Mutating a nanobody against a Paracoccus DUF6950 protein

The surface covered by this nanobody was a largely helical face of a DUF6950 domain-containing protein from Paracoccus, where nonpolar side chains lay among charged ones next to a loop. All structures and binding changes described here were predicted by computation, and none was observed in an experiment.

Target sequence: MADRLGAFVEATASRPWDWATDNCTFWVADWALMRWGADFAARYRDRCRSEADAAALTAGGLVALVEPEIALPRKDAPAEGDIGVIEFRGRQVSAIWSGSHWLIRTPRGVAMVRARAIAIWGD

Starting nanobody sequence: QVQLQESGGGLVEAGGSLRLSCLGSGLISSFLFVGWFRQAPGKEREFVASIPTFGDWTNYADSVKGRFTISRDNAKNTVYLQMSSLKPEDTAVYYCAGYDGGGRWVWGQGTQVTVSS

A model of the two together, with the target as the first chain:
Amino acid sequence: MADRLGAFVEATASRPWDWATDNCTFWVADWALMRWGADFAARYRDRCRSEADAAALTAGGLVALVEPEIALPRKDAPAEGDIGVIEFRGRQVSAIWSGSHWLIRTPRGVAMVRARAIAIWGD
Amino acid sequence: QVQLQESGGGLVEAGGSLRLSCLGSGLISSFLFVGWFRQAPGKEREFVASIPTFGDWTNYADSVKGRFTISRDNAKNTVYLQMSSLKPEDTAVYYCAGYDGGGRWVWGQGTQVTVSS
């Protein structure tokens, strides 16, 4: 798992930030798609072109937006490579668990953070 | 744009084996990963297996683990699905798909696999 997650990060970290293709939620969705074969963001990818679009889609909360689309079990604690929504700087952000930190996609790349998980999914 | 073409489907008895091929018209290494999906009549398309272009690890649906093997031959620009211990419930149209990130997919036209009891 660690080698696979590390390689995914290396393959994707240099891609430019793009609200339509490469943002915090769609980055996590690409990981989940590669790992489990289902794209929980599929319904939203063509409805998001800008920061304003993202804000409108997530107005009711990121967990409320993505949870109905995620077929994976909800968990109390993450295992390496599990996905989640964390509370970070007063916002809900999609993330991947590295085994020790949450990984998030930012405009500057991929950051490792410690944060409270609001929801966790995995197998 | 790379186009994908599946081959190798057919009729096989339960317990048998079959190897599917997915050939790209251009470099399949341009995708983040190549995967196999399948769809049985009246059912939704489901994930079968995937292999990333940037590494050699593989992912499998639980229903096929231990029976199916995905592999890649870069020199032949081809991805394979080796299917063994086939069951009637494996009957489906099998699709090869290349994923370029951000929701961008290239799909093959599919190849029928029928497993008789």
């Amino acid at each position: 798992m660690a080698d696979r997650l590390g390689a995914f990060v290396e393959a994707t970290a240099s891609r430019p930030w793009d609200w339509a293709t490469d943002n915090c939620t769609f980055w996590v969705a690409d990981w989940a798609l590669m790992r489990w074969g289902a794209d929980f963001a599929a319904r939203y990818r063509d409805r998001c072109r800008s920061e304003a679009d993202a804000a409108a889609l997530t107005a009711g909360g990121l967990v409320a937006l993505v949870e109905p689309e995620i077929a994976l079990p909800r968990k109390d604690a993450p295992a390496e490579g599990d996905i989640g929504v964390i509370e970070f700087r007063g916002r809900q952000v999609s993330a991947i668990w590295s085994g020790s930190h949450w990984l998030i996609r930012t405009p500057r790349g991929v950051a490792m953070v410690r944060a409270r998980a609001i929801a966790i999914w995995g197998d | 744009q790379v186009q994908l073409q599946e081959s190798g489907g057919g009729l096989v008895e339960a317990g048998g084996s079959l190897r599917l091929s997915c050939l790209g018209s251009g470099l399949i290494s341009s995708f983040l990963f190549v995967g196999w999906f399948r769809q049985a009549p009246g059912k939704e398309r489901e994930f079968v297996a995937s292999i990333p272009t940037f590494g050699d690890w593989t992912n499998y649906a639980d229903s096929v683990k231990g029976r199916f093997t995905i592999s890649r031959d870069n020199a032949k620009n081809t991805v394979y699905l080796q299917m063994s211990s086939l069951k009637p419930e494996d009957t489906a149209v099998y699709y090869c798909a290349g994923y370029d990130g951000g929701g961008r997919w290239v799909w093959g036209q599919g190849t029928q696999v029928t497993v008789s009891s």

Residues are numbered sequentially along each chain, without an antibody numbering scheme. In the starting model, the nanobody's CDR1 placed L32 against target T12 and R15, and F33 against target L33 and M34. From CDR2, F54 and W57 covered a helical patch that included target A7 and M34, while S50 and N59 hydrogen-bonded to the M34 backbone. CDR3 reached target R15, D30 and L33, and framework residue F47 met target W36 and G37.

Each variant was made from the running best, initially the starting nanobody, and compared with it. All mutations were in the nanobody.

1. G55A and D100L, placed together in the starting nanobody, appeared favorable to predicted binding. In CDR2, G55 had made no lasting contact, whereas alanine grazed target A7. In CDR3, position 100 kept its hydrogen bond to target R15, as a bond made through the backbone can when the side chain changes. Elsewhere, nanobody P52 came to rest against target M34, and nanobody R104 against target T21. The extra packing may have helped, but neither mutation could be credited alone. Both were carried forward.

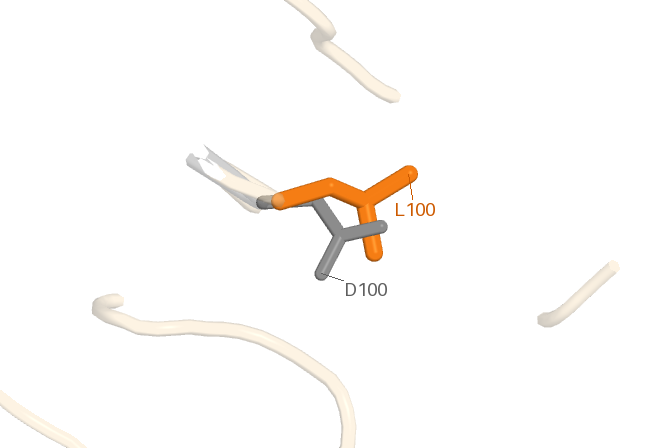
Close-up of D100L with the old side chain in gray and the new in orange; target residues are blue in the close-ups, but none is near enough to be drawn here. Each close-up shows one of several predicted models, with close polar atoms joined by dashes; the text goes by what most predictions agree on, which may be fewer bonds.

2. The Y99R variant was predicted to associate with the target far less readily than the running best. In CDR3, Y99 had hydrogen-bonded to target D30 and R45 and lain against D30 and L33. With arginine, the model found no reliable placement for the nanobody. Although arginine could in principle pair with D30, it removed the aromatic ring and introduced a positive charge where R45 was nearby, either of which may have hurt. Y99 was kept.

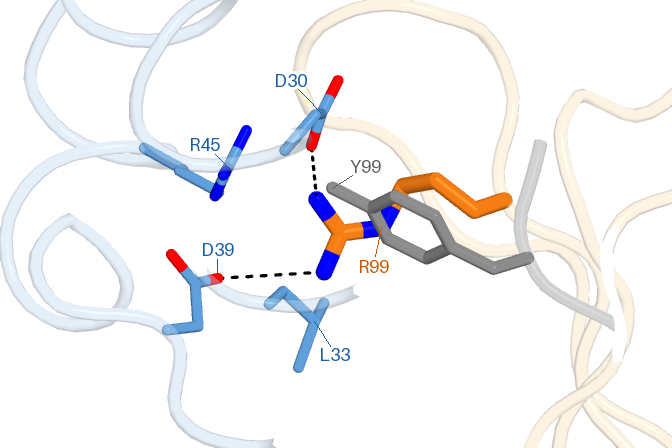
Close-up of Y99R with target D30, L33, D39 and R45.

3. The computed effect of G102E on binding was strongly unfavorable. This CDR3 glycine had hydrogen-bonded through its backbone to target D30, and the glutamate variant could not be positioned with confidence. Glycine lets a loop approach a surface closely and adopt shapes that other residues resist. Adding both bulk and a negative charge beside the acidic D30 plausibly disturbed that approach, and the mutation was dropped.

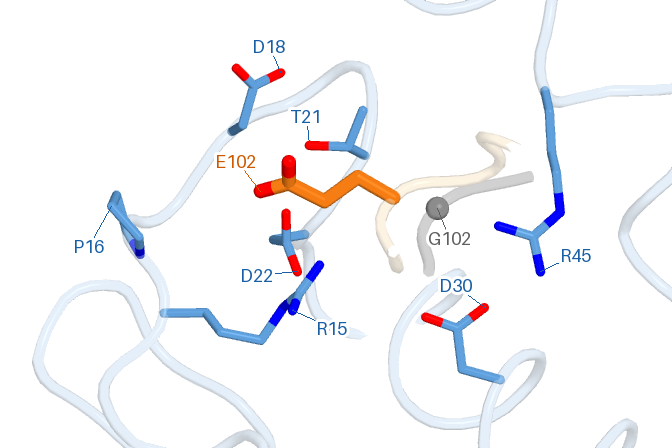
Close-up of G102E, laid onto the earlier design's pose, with target residues including R15, D22, D30 and R45.

4. When W105Y was introduced into the running best, predicted binding improved. The CDR3 tryptophan had leaned on target L33, which the smaller tyrosine only brushed, while nanobody L32 gained a contact with target M34. The reduced contact at position 105 did not itself explain the gain, though a smaller ring may have let neighboring residues settle more closely. W105Y joined the running best.

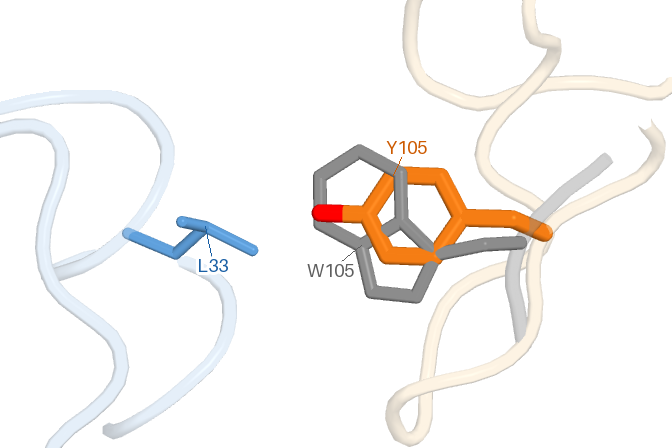
Close-up of W105Y with target L33.

5. G101H was likely a major setback for modelled binding. The CDR3 glycine had only skimmed target R15 and D30, whereas histidine hydrogen-bonded to T21 and D22 in the target loop and rested against T21. Nanobody Y99 also gained a hydrogen bond to target R45, and nanobody W57 a contact with target W31. However, G102 lost its backbone bond to target D30, and R104 lost its contact with target T21. The new interactions seemed to come at the expense of the existing CDR3 arrangement, and glycine was retained.

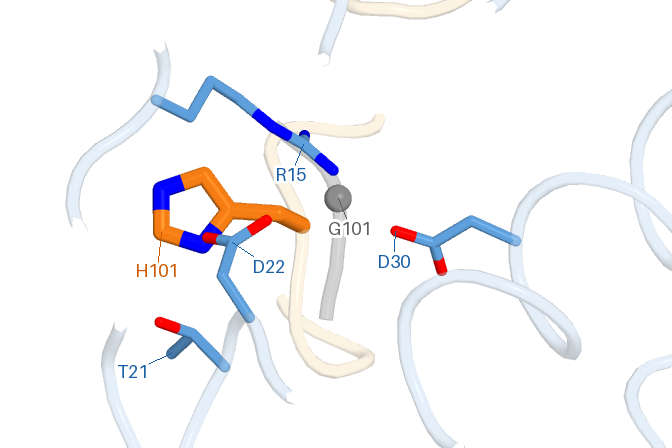
Close-up of G101H with target R15, T21, D22 and D30.

6. Y99S, when placed in the running best, appeared unfavorable to predicted binding. Serine kept a hydroxyl but hardly reached target D30, giving up the tyrosine's hydrogen bond and its packing against D30 and L33. The nanobody moved on the target: its L32 met target D30 and its G102 backbone bonded to target R45, while P52 and W57 came away from target M34. Together with Y99R, this suggested that a polar group was not enough without the ring's shape and reach. Tyrosine stayed.

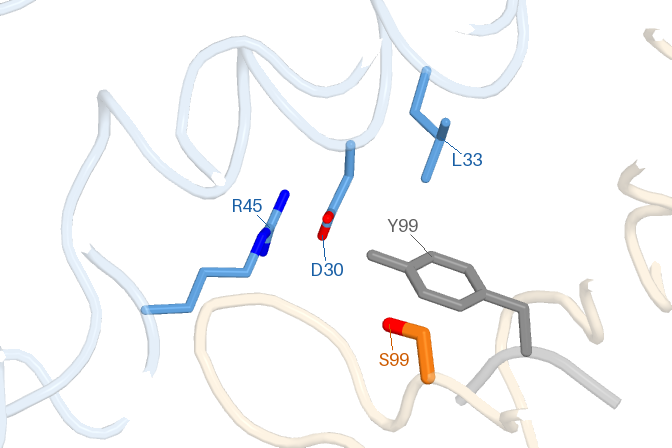
Close-up of Y99S with target D30, L33 and R45.

7. The variant carrying N59S and G103S was predicted to associate far less readily than the running best. N59, in CDR2, had hydrogen-bonded to the backbone of target M34, and G103, in CDR3, had lightly touched target D30 and R45. No dependable model of the complex emerged. The shorter serine at 59 may have fallen short of its partner, or the serine at 103 may have constrained the loop. The two effects could not be separated, and neither mutation was kept.

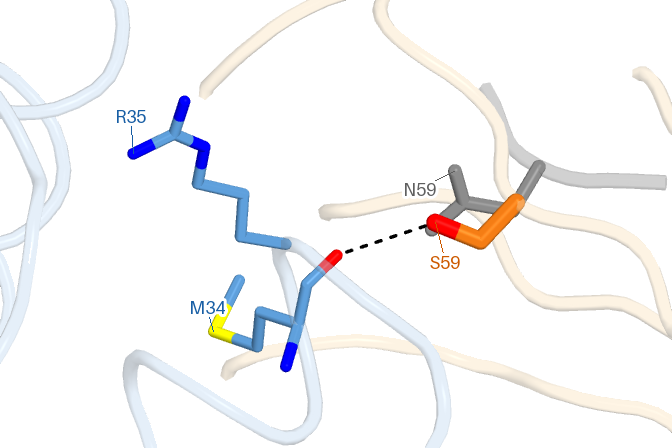
Close-up of N59S with target M34 and R35.

8. The computed effect of L32M on binding was unfavorable. In CDR1, leucine had bridged target T12 and M34, whereas methionine lay against F8 instead. New contacts from nanobody F47 to target G37 and from nanobody N59 to target W36 did not compensate. Both side chains are nonpolar, so the branched shape of leucine probably suited this spot better than a longer, flexible chain. L32 remained.

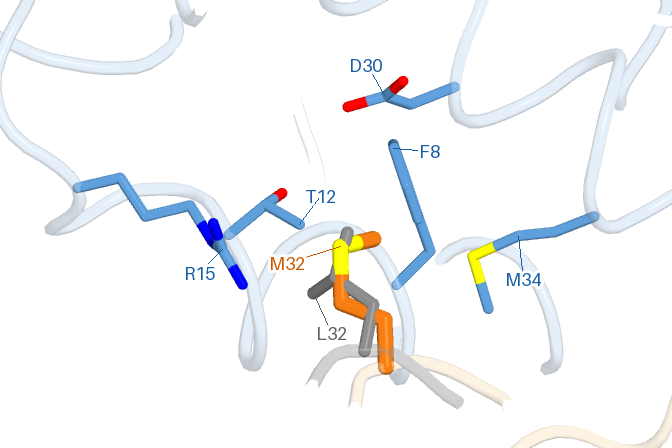
Close-up of L32M with target F8, T12, R15, D30 and M34.

9. When R104G was introduced, predicted binding declined. The CDR3 arginine had lain against T21 in the target loop, and glycine made no persistent contact. Arginine offers a long stem for packing as well as a charge, and losing that reach was a plausible cause of the decline. The running best was unchanged.

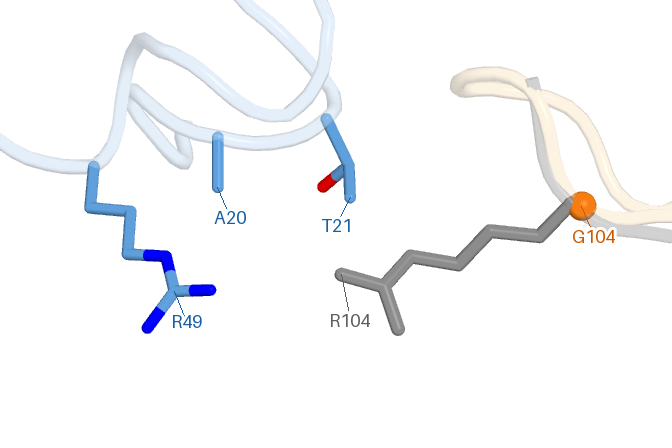
Close-up of R104G with target A20, T21 and R49.

10. A55M was likely a wash for modelled binding. At this CDR2 position, alanine's light touch on target A7 gave way to methionine resting against target R4. Nearby, nanobody W57 gained contacts with target W31 and R35 but lost M34. The gains and losses may have cancelled, so the position tolerated a larger side chain without rewarding it. Alanine was retained.

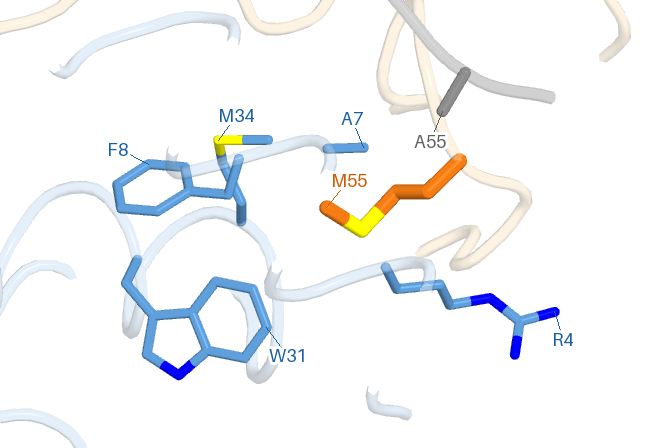
Close-up of A55M with target R4, A7, F8, W31 and M34.

11. R104T appeared unfavorable to predicted binding when placed in the running best. Like glycine before it, threonine lost the arginine's contact with target T21 and found no stable replacement. Since a short polar side chain also fell behind, the extra flexibility of glycine was unlikely to be the whole explanation. Length, positive charge or both seemed to matter, and R104 stayed.

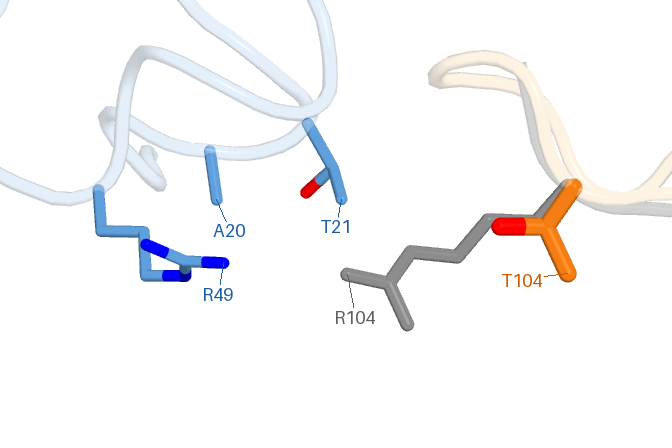
Close-up of R104T with target A20, T21 and R49.

12. The F54P variant was predicted to associate about as readily as the running best. The CDR2 phenylalanine had covered target A7, F8, A11 and M34, of which proline kept only A7, and nanobody L32 also lost M34. Meanwhile, nanobody W57 formed hydrogen bonds to the backbone of target M34 and R35 and settled against R35. Proline restricts backbone shape and may have repositioned the loop so that W57 made up for the lost packing. With no clear gain, F54 was kept.

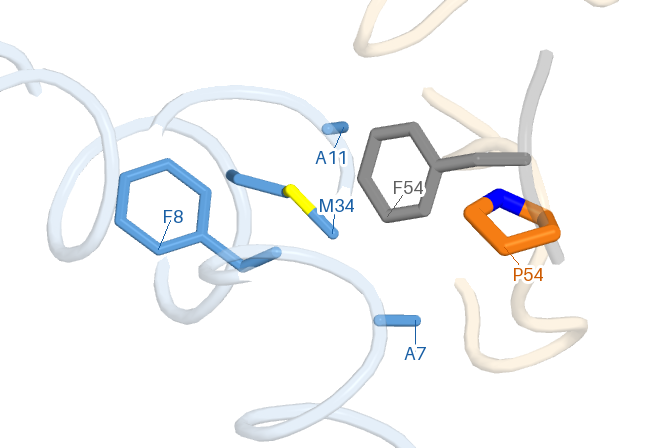
Close-up of F54P with target A7, F8, A11 and M34.

13. The computed effect of F54Y on binding was unfavorable. Tyrosine differs from phenylalanine only by a hydroxyl, yet it held none of the contacts with target A7, F8, A11 and M34. A new hydrogen bond from nanobody N59 to the backbone of target R35 did not offset this. The nonpolar patch appeared to accept phenylalanine or the smaller proline but to be a poor match for a ring with a polar tip. The variant was set aside.

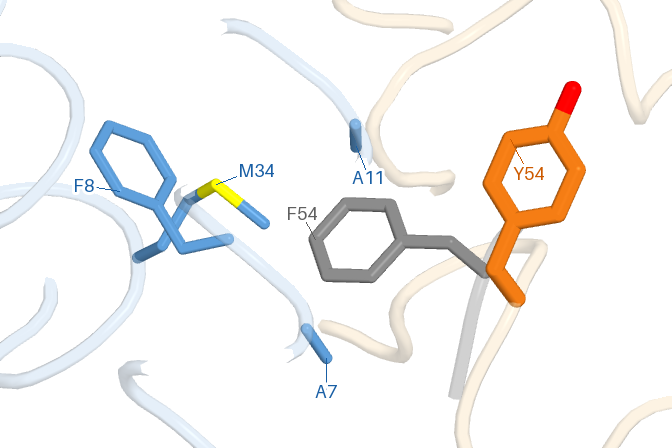
Close-up of F54Y with target A7, F8, A11 and M34.

14. When P52I was introduced, predicted binding improved. Both proline and isoleucine sat against target M34, but the variant also brought nanobody W57 against target W31 and R35. Isoleucine preserved a nonpolar partner for the methionine while removing proline's constraint on the CDR2 backbone, which may have let W57 seat more fully. P52I was carried forward.

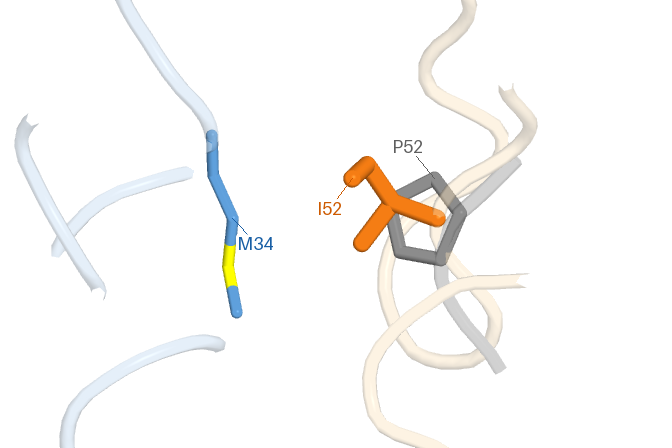
Close-up of P52I with target M34.

15. Y99F combined with Y105D was likely a severe setback for modelled binding, and the nanobody's position on the target became uncertain. In CDR3, phenylalanine lacked the hydroxyl with which Y99 could hydrogen-bond to target D30. Aspartate put a charge where Y105 had brushed the nonpolar target L33. Either mutation could have been responsible, so this variant did not establish that the hydroxyl was essential. Both tyrosines were retained.

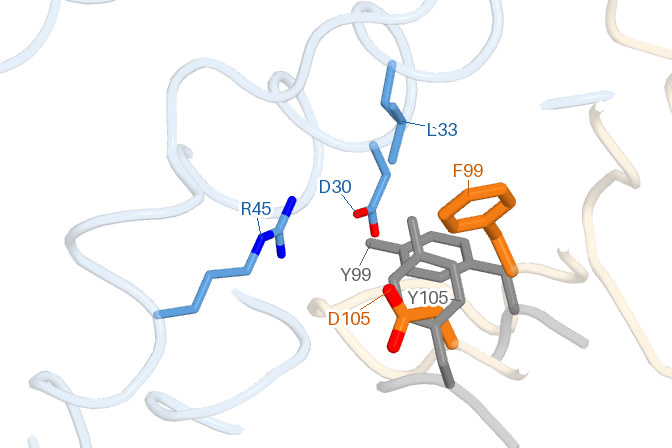
Close-up of Y99F and Y105D with target D30, L33 and R45.

16. W57Y, placed in the running best, appeared strongly unfavorable to predicted binding. The CDR2 tryptophan had spanned target R4, W31, M34 and R35, whereas tyrosine touched only R4. Tryptophan's broad, fused rings can lie against nonpolar groups and arginine side chains at once, and a single ring was probably too small to cover this patch. W57 stayed.

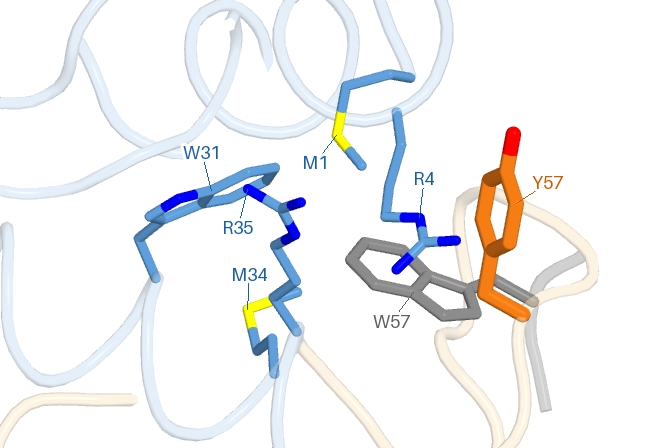
Close-up of W57Y with target M1, R4, W31, M34 and R35.

17. The G102D variant was predicted to associate far less readily than the running best. Aspartate preserved the backbone hydrogen bond to target D30, added a salt bridge with target R45 and met target F26. However, nanobody L32 lost target T12, and nanobody R104 left target T21, also moving away from the similarly charged R15. As with G102E, an acidic side chain seemed difficult to accommodate here, even with a salt bridge available. Only acidic replacements were tried, so bulk and charge could not be distinguished. Glycine was kept.

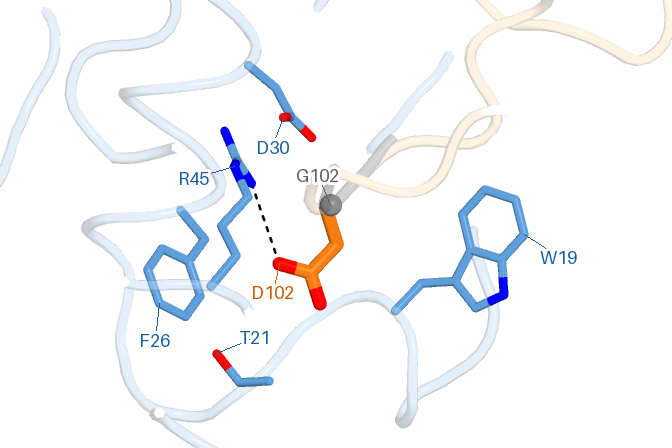
Close-up of G102D with target W19, T21, F26, D30 and R45.

18. The computed effect of F33G together with Y105F was strongly unfavorable. In CDR1, glycine gave up the phenylalanine's contacts with target L33 and M34, and in CDR3, F105 lost the tyrosine's slight contact with L33. Nanobody L32 and F54 also parted from target M34, although Y99 now reached it. Removing a ring from this nonpolar cluster was a plausible cause, but the mutations were not tested separately. Neither was adopted.

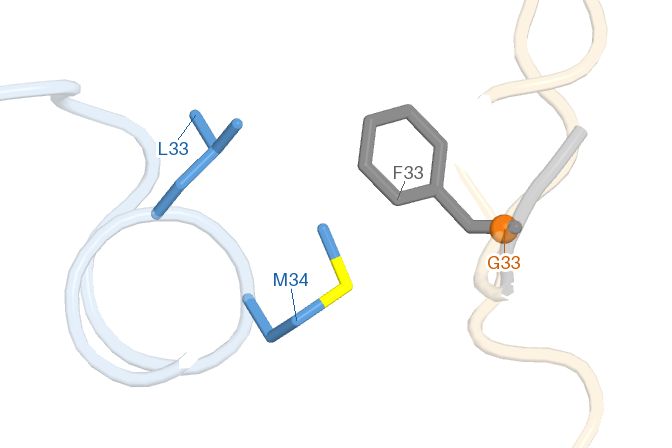
Close-up of F33G with target L33 and M34.

19. When Y99D and Y105K were introduced together, predicted binding declined sharply, and no trustworthy arrangement of the complex was found. Aspartate placed a negative charge where Y99 had bonded to the acidic target D30 and leaned on L33. Lysine placed a positive one where Y105 had grazed that same leucine. Both CDR3 mutations looked chemically mismatched, though their individual costs were unknown. The running best stood.

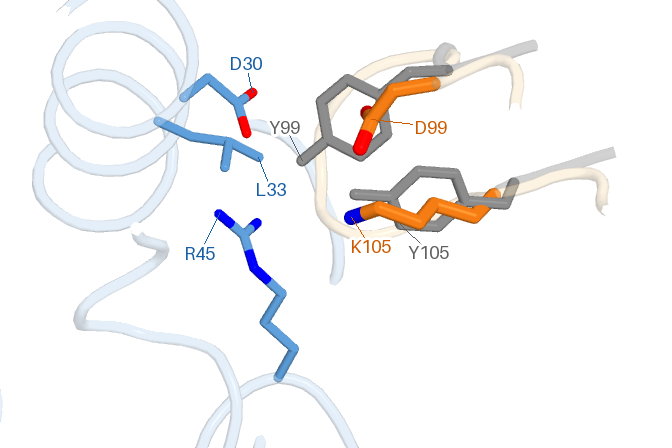
Close-up of Y99D and Y105K with target D30, L33 and R45.

The best design overall was the variant from step 14, carrying P52I, G55A, D100L and W105Y. It was predicted to bind far better than the starting nanobody, and its interface was modelled with confidence.

Final nanobody sequence: QVQLQESGGGLVEAGGSLRLSCLGSGLISSFLFVGWFRQAPGKEREFVASIITFADWTNYADSVKGRFTISRDNAKNTVYLQMSSLKPEDTAVYYCAGYLGGGRYVWGQGTQVTVSS

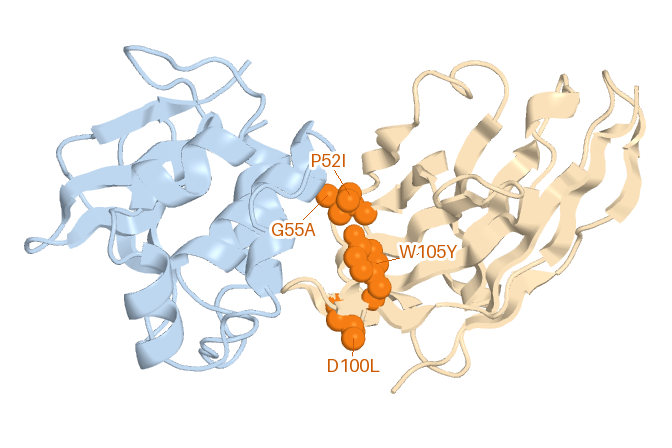
The whole final complex, with the target in pale blue, the nanobody in pale orange and the side chains that differ from the start as orange spheres.

For this target, the predictions favored a close-fitting nonpolar cluster around target M34, formed by nanobody L32, F33, I52, F54 and W57, with N59 bonding to the M34 backbone. They preferred branched aliphatic side chains at 32 and 52 and the full breadth of tryptophan at 57. Position 54 accepted phenylalanine or proline, and position 55 alanine or methionine. Support for F33, N59, G103 and L100 was less direct, because each was changed only alongside another residue.

In CDR3, the predictions favored tyrosine at 99 against target D30 and L33, glycines at 101 and 102, and tyrosine over tryptophan at 105. The backbones of L100 and G102 bonded to target R15 and D30, respectively. Arginine was preferred at 104, where in the final model it lay against target T21 and formed a salt bridge with D22, despite the positive R15 nearby. The changes to avoid, on this computed evidence, were charged or small residues at 99, acidic ones at 102, short ones at 104, a polar-tipped ring at 54, and side chains that gained new bonds by displacing existing CDR3 contacts.